Designing a minibinder against Paenibacillus FabZ

The target is FabZ from Paenibacillus, a 3-hydroxyacyl-ACP dehydratase of bacterial fatty acid synthesis. The site centres on a stretch of strand and loop where hydrophobic side chains mix with lysines, bordered by a helix, another loop and a strand bearing positive charges.

Target sequence: MNEIYSLLEQRPPFLFLDKLLELEEGVYAKAVKNISMNEPFFSGHFPRQPIMPGALIMEAAAQLCAVVMGRADEQPDKLPVLIKVELMKFLKPVVPGDRLELEARLLSGTPSLAKFSVEGFVEGRKATNGILVFSFI

The starting design, a helical binder of 90 residues: SEIDEDIEDMSFFIEDIKSGDEEKREFAKAFALEQVRSGDPELYDGGSIADLAIRLAERPEYLEREFKDEESREVFLEAVAEFREAIENR

All structures and binding effects described here are computed predictions, and none has been measured. Every change is to the binder, and each step is built on and compared with the running best, initially the starting design.

1. What does Glu15Asp do in the binder's first helix? Predicted affinity is about the same. The shorter aspartate keeps the salt bridge to target Arg125, suggesting that either acid can reach it, while binder Phe31 loses contact with target Phe90. The starting design remains the running best.

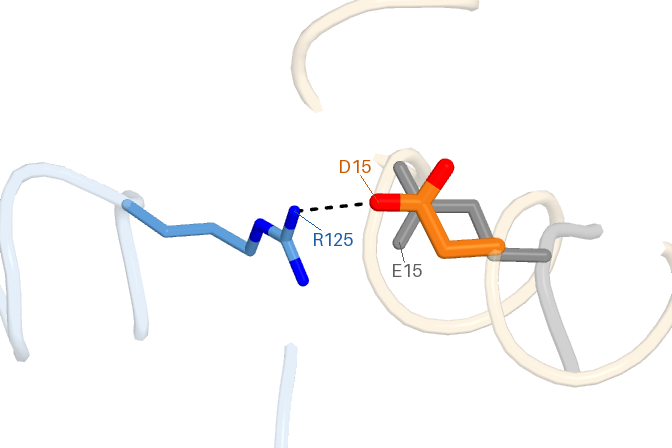
Glu15Asp beside target Arg125, with the old side chain gray, the new one orange and the target's residues blue. In every panel, a dashed line is a polar contact in that particular model; the text goes by what most predictions agree on, which may be fewer bonds.

2. How does Phe31Gln, in the second helix, fare? It is predicted to bind far worse and is dropped. The phenylalanine rests against target Phe90, Lys92 and Pro93, whereas the glutamine variant cannot be placed reliably on the target. A polar amide is probably a poor substitute on this largely nonpolar patch.

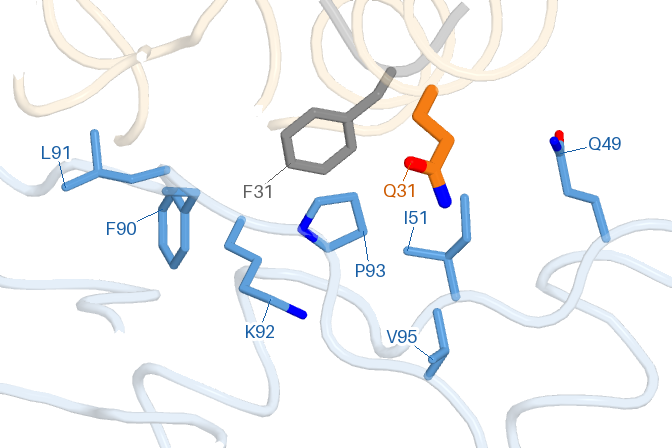
Phe31Gln among target residues including Ile51, Phe90, Lys92 and Pro93.

3. What about Phe31Ile, which keeps the position hydrophobic? Predicted affinity is far lower, so phenylalanine stays. No dependable binding arrangement emerges here either. Hydrophobicity alone seems insufficient, perhaps because a small branched side chain cannot cover target Lys92 and Pro93 as a flat ring does.

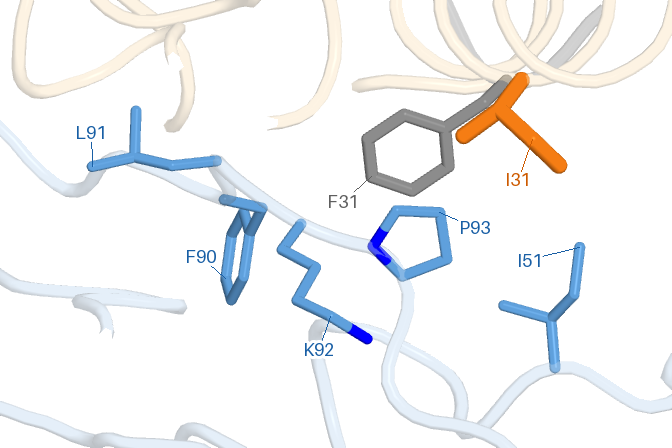
Phe31Ile with target Ile51 and the stretch from Phe90 to Pro93.

4. What follows from Phe12Lys + Glu15Val + Glu34Ile + Leu43Glu? The variant is predicted to bind far worse and is discarded. In the running best, binder Phe12 meets target Lys92, Glu15 pairs with target Arg125, Glu34 lies against target Phe46, and Leu43 covers target Val85 and Met88. The variant's placement is uncertain. Losing a salt bridge and putting charge on a nonpolar patch are plausible costs, but no single change can be blamed.

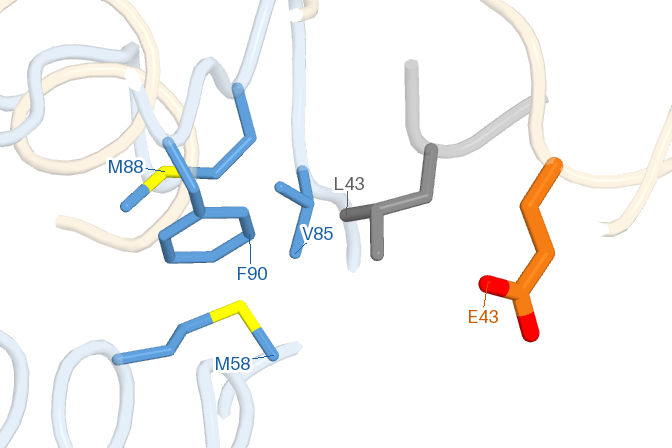
Leu43Glu near target Met58, Val85, Met88 and Phe90, with the variant laid onto the earlier design's pose.

5. How does Phe12Trp + Glu15Asp + Asp45Gly + Leu52Met compare? Predicted affinity is higher, and all four changes enter the running best. Tryptophan keeps the contact with target Lys92 and extends to Pro93 and Arg125, while binder Asp15 retains the salt bridge. Gly45, in a binder loop, only grazes target Leu87, where aspartate rested, and Met52 in the third helix newly brushes target Leu91.

Binder Ser11 loses its hydrogen bond to target Arg125, and binder Phe31 and Ile49 come away from target Phe90 and Leu91, respectively. The larger ring may explain the gain, though this step does not isolate it.

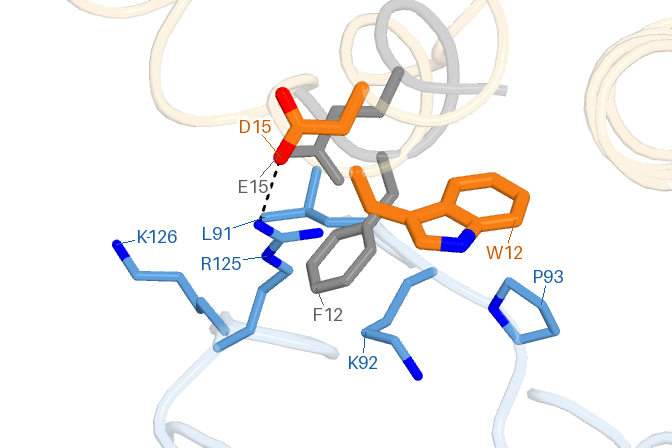
Phe12Trp + Glu15Asp beside target residues including Lys92, Pro93 and Arg125.

6. What happens with Ser11Thr + Trp12Phe + Asp15Ser + Glu42Lys? This design is predicted to bind far worse and is set aside. It yields no trustworthy complex. The changes remove the broad tryptophan and the acid paired with target Arg125, which may matter more than the faint contacts of binder Ser11 with that arginine and binder Glu42 with target Val85 and Leu87.

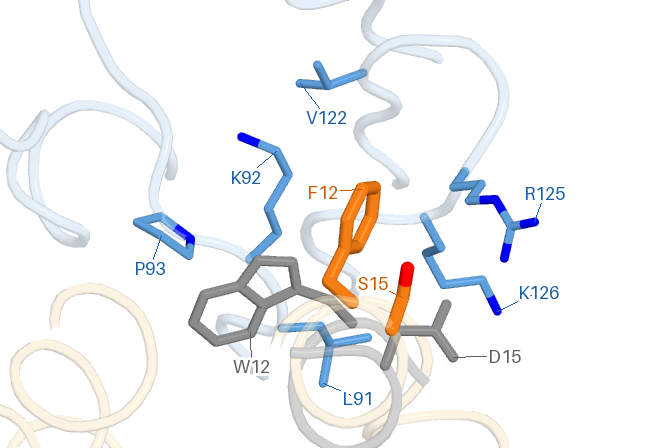
Trp12Phe + Asp15Ser with nearby target residues, including Lys92, Pro93 and Arg125.

7. What is the effect of Trp12Asp? Predicted affinity is lower, and tryptophan is retained. Aspartate still touches target Lys92 and forms a salt bridge with Arg125, but no longer reaches Pro93. Binder Glu34 and Ile49 regain contact with target Phe46 and Leu91, respectively. These gains apparently fall short of replacing the ring's broad surface.

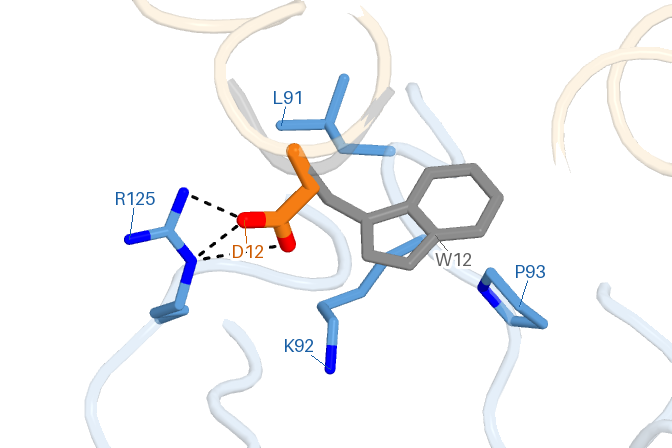
Trp12Asp next to target Leu91, Lys92, Pro93 and Arg125.

8. How does the design respond to Gly47Pro, in the loop before the third helix? It is predicted to bind better and becomes the running best. Glycine only skims target Lys89 and Leu91, whereas proline sits against Lys89. Binder Tyr44 also gains contact with target Met58 and a backbone hydrogen bond with target Met88. Proline restricts the backbone, so it may hold the loop in a shape that fits.

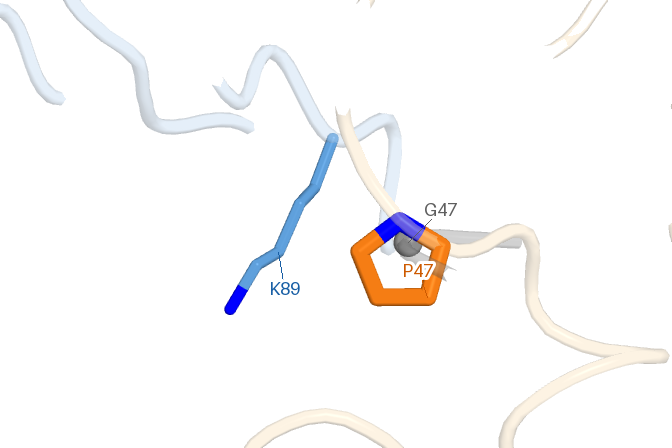
Gly47Pro beside target Lys89.

9. What does Gln35Ala do in the second helix? Predicted affinity is far lower, so glutamine stays. Its amide forms a hydrogen bond with the backbone of target Phe90, while alanine makes no lasting contact. That bond likely positions the helix and satisfies a polar backbone group amid nonpolar side chains.

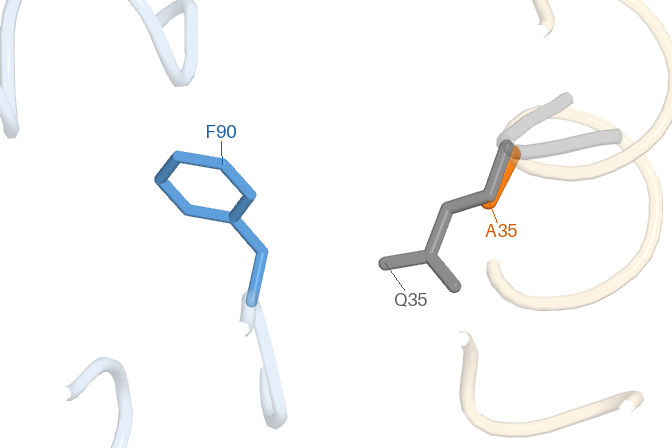
Gln35Ala beside target Phe90.

10. Where does the loop change Asp40Met lead? The design is predicted to bind better, and the change is carried forward. Aspartate has no stable contact with the target, but methionine reaches target Phe90. A flexible, nonpolar side chain suits an aromatic neighbour, and the added packing probably accounts for the gain.

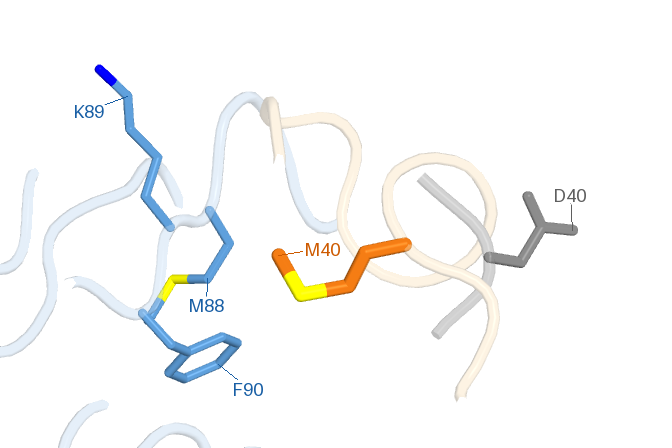
Asp40Met with target Met88, Lys89 and Phe90.

11. How does Phe83Tyr, in the fifth helix, compare? Predicted affinity is essentially unchanged, and the running best keeps phenylalanine. Neither ring engages the target. A salt bridge appears elsewhere, between binder Asp9 and target Lys126, without evident benefit.

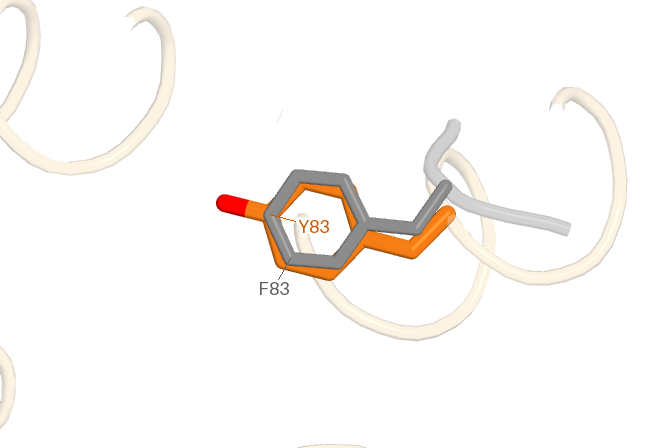
Phe83Tyr, with no target residue close enough to be drawn.

12. What does Trp12Asp do now that the binder carries Met40 and Pro47? It is predicted to bind far worse and is again rejected. Aspartate forms salt bridges with both target Lys92 and Arg125 but gives up tryptophan's contact with Pro93. Binder Phe31 trades target Ile51 for Phe90. As in step 7, covering this surface seems to count for more than matching its charge.

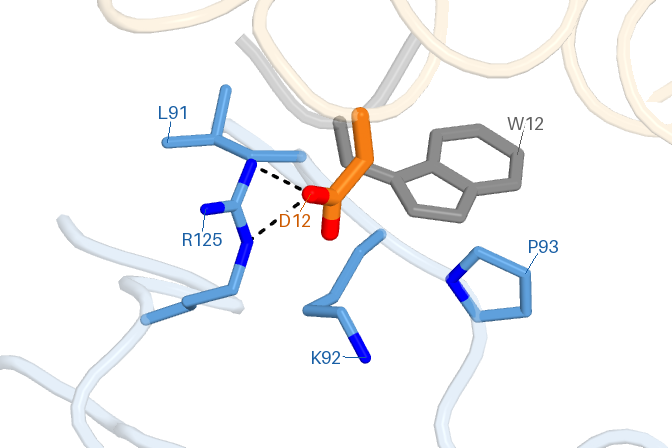
Trp12Asp among target Leu91, Lys92, Pro93 and Arg125.

13. What comes of Asp9Asn in the first helix? Predicted affinity is lower, so aspartate remains. Both side chains lie against target Leu91, but neutral asparagine loses the salt bridge to target Lys89. Since the two are similar in size, the missing charge is the likely cause.

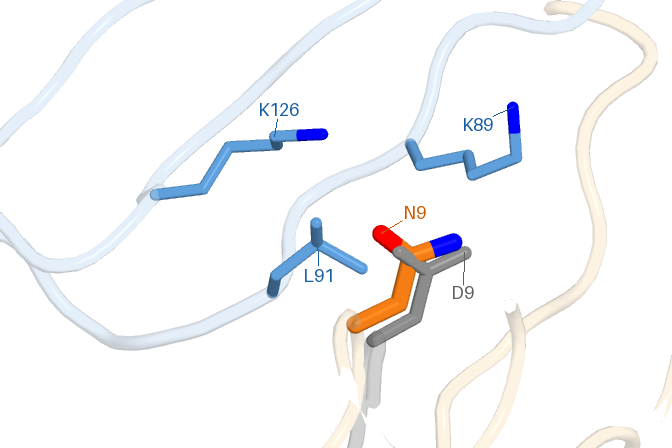
Asp9Asn near target Lys89, Leu91 and Lys126.

14. How does Asp9Leu + Gln35Phe + Tyr44Phe + Pro47Ala fare? The combination is predicted to bind far worse and is not kept. Its position on the target is unresolved. It removes the acid paired with target Lys89, the proline against that lysine, and the amide and hydroxyl that bond to the backbone of target Phe90 and Ala55, respectively. Steps 8, 9 and 13 suggest that several of these losses contribute.

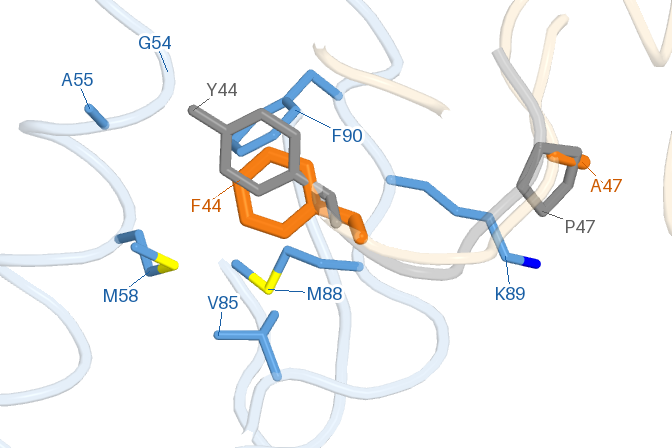
Tyr44Phe + Pro47Ala near target Ala55, Met58, Met88, Lys89 and Phe90, with the variant laid onto the earlier design's pose.

15. What happens with Gly45Leu in the loop? Predicted affinity is far lower, and glycine stays. Glycine's backbone forms a hydrogen bond with that of target Leu87. Leucine leans on target Val85 and Leu87 and bonds to the backbone of Met88 instead. Meanwhile binder Met40 leaves target Phe90, and binder Tyr44 loses its packing against target Met58 and Met88. Accommodating leucine appears to pull the loop away from more valuable contacts.

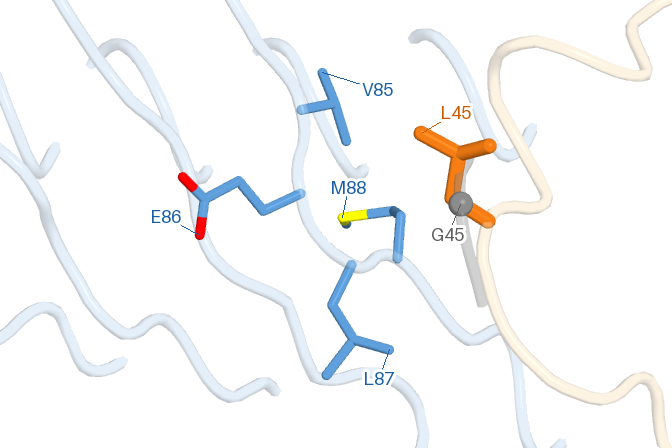
Gly45Leu alongside target Val85, Glu86, Leu87 and Met88.

16. What is the result of Phe31Tyr + Met40Asn + Tyr44Phe + Pro47Lys? The variant is predicted to bind far worse, leaving the running best as it is. Binder Tyr31 keeps target Ile51 and Pro93, loses Lys92 and bonds to the backbone of Leu91. In the binder's loop, Asn40 loses target Phe90, Phe44 retains only glancing contact with target Met88 and Lys89, and Lys47 puts a positive charge against target Lys89.

Binder Asp9 gains a salt bridge to target Lys126, and binder Trp12 reaches target Leu91. The disrupted loop plausibly outweighs these additions, although the four effects cannot be separated.

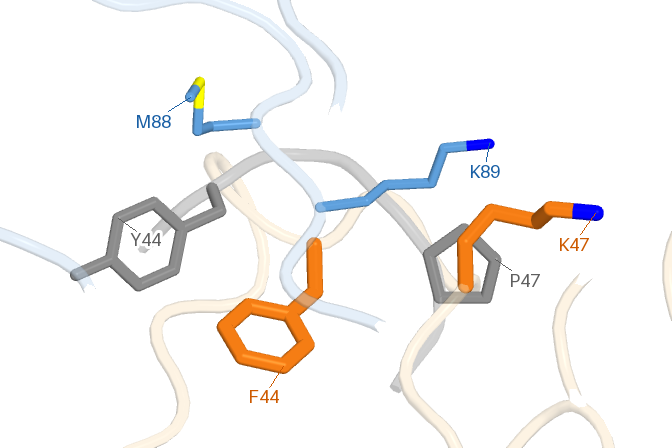
Tyr44Phe + Pro47Lys by target Met88 and Lys89, with the old binder laid onto the new pose.

17. How does Ser11Asp + Asp15Met + Phe27Leu + Tyr44Arg compare? Predicted affinity is far lower, and none of the changes is adopted. Binder Asp11 takes over the salt bridge to target Arg125, with Met15 lying against that arginine. Leu27, in the second helix, keeps target Gln49 and Pro93 but loses Ile51. Binder Arg44 keeps the backbone bond to target Leu87 but exchanges tyrosine's other contacts for target Val85. Binder Phe31 and Glu42 replace Met40 against target Phe90. Losing the two aromatic rings is a possible cause.

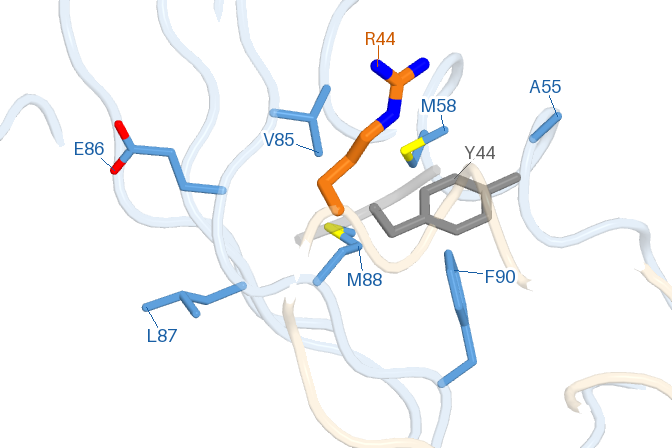
Tyr44Arg with target residues including Ala55, Met58, Val85, Leu87 and Met88.

18. What does Glu34Pro do in the second helix? It is predicted to bind far worse and is dropped. Glutamate only brushes target Phe46, and proline has no persistent contact, so the contacts hardly explain the result. Proline lacks the backbone hydrogen that a helix needs and may distort the segment carrying binder Phe31 and Gln35.

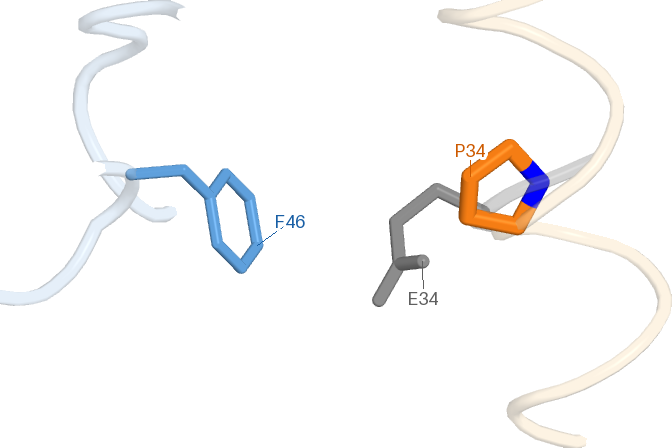
Glu34Pro near target Phe46.

19. What follows from Tyr44Glu? Predicted affinity is far lower, so tyrosine is kept. Its ring nestles among target Met58, Met88 and Phe90, its hydroxyl bonds to the backbone of target Ala55, and its own backbone pairs with target Leu87 and Met88. Glutamate keeps only the Leu87 bond and touches target Val85, while binder Met40 loses target Phe90. A charged side chain seems ill suited to this hydrophobic patch.

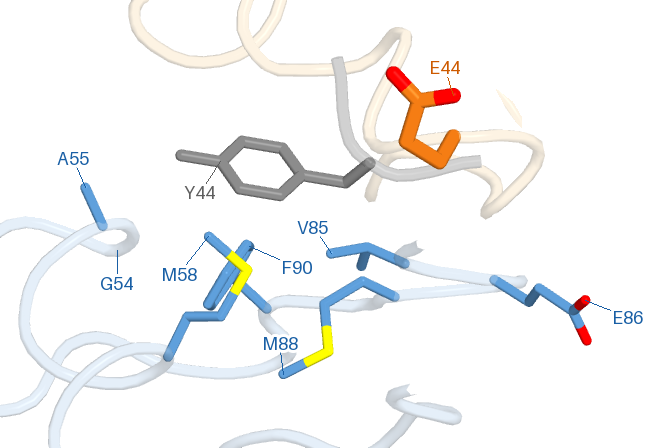
Tyr44Glu with target residues including Ala55, Met58, Val85, Met88 and Phe90.

The best design overall is the one from step 10, which is predicted to bind far better than the start and has a confidently modelled interface. It carries Phe12Trp + Glu15Asp + Asp40Met + Asp45Gly + Gly47Pro + Leu52Met.

Final sequence: SEIDEDIEDMSWFIDDIKSGDEEKREFAKAFALEQVRSGMPELYGGPSIADMAIRLAERPEYLEREFKDEESREVFLEAVAEFREAIENR

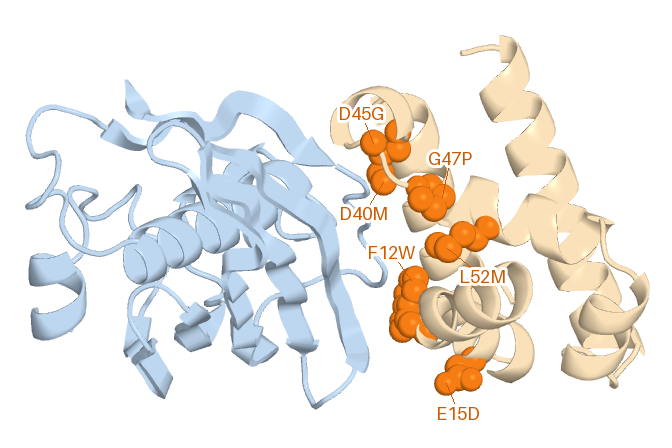
The whole final complex, with the target pale blue, the binder pale orange and the side chains that differ from the start as orange spheres.

Against this target, the predictions favor aromatic rings around target Pro93: tryptophan at binder position 12, phenylalanine at 31 and, on weaker evidence, phenylalanine at 27. They also favor binder Gln35 for its bond to the backbone of target Phe90, and an acid at binder position 9 facing target Lys89. Either acid at binder position 15 pairs with target Arg125.

In the binder's loop, the predictions favor Met40 against target Phe90, Pro47 against target Lys89, and Tyr44 combining hydrophobic packing with hydrogen bonds to the target's backbone. Glycine at 45 accommodates that arrangement. They disfavor trading the rings at binder positions 12, 31 or 44 for smaller or charged side chains, even where salt bridges result, as well as a bulky leucine at 45 or a proline within the second helix.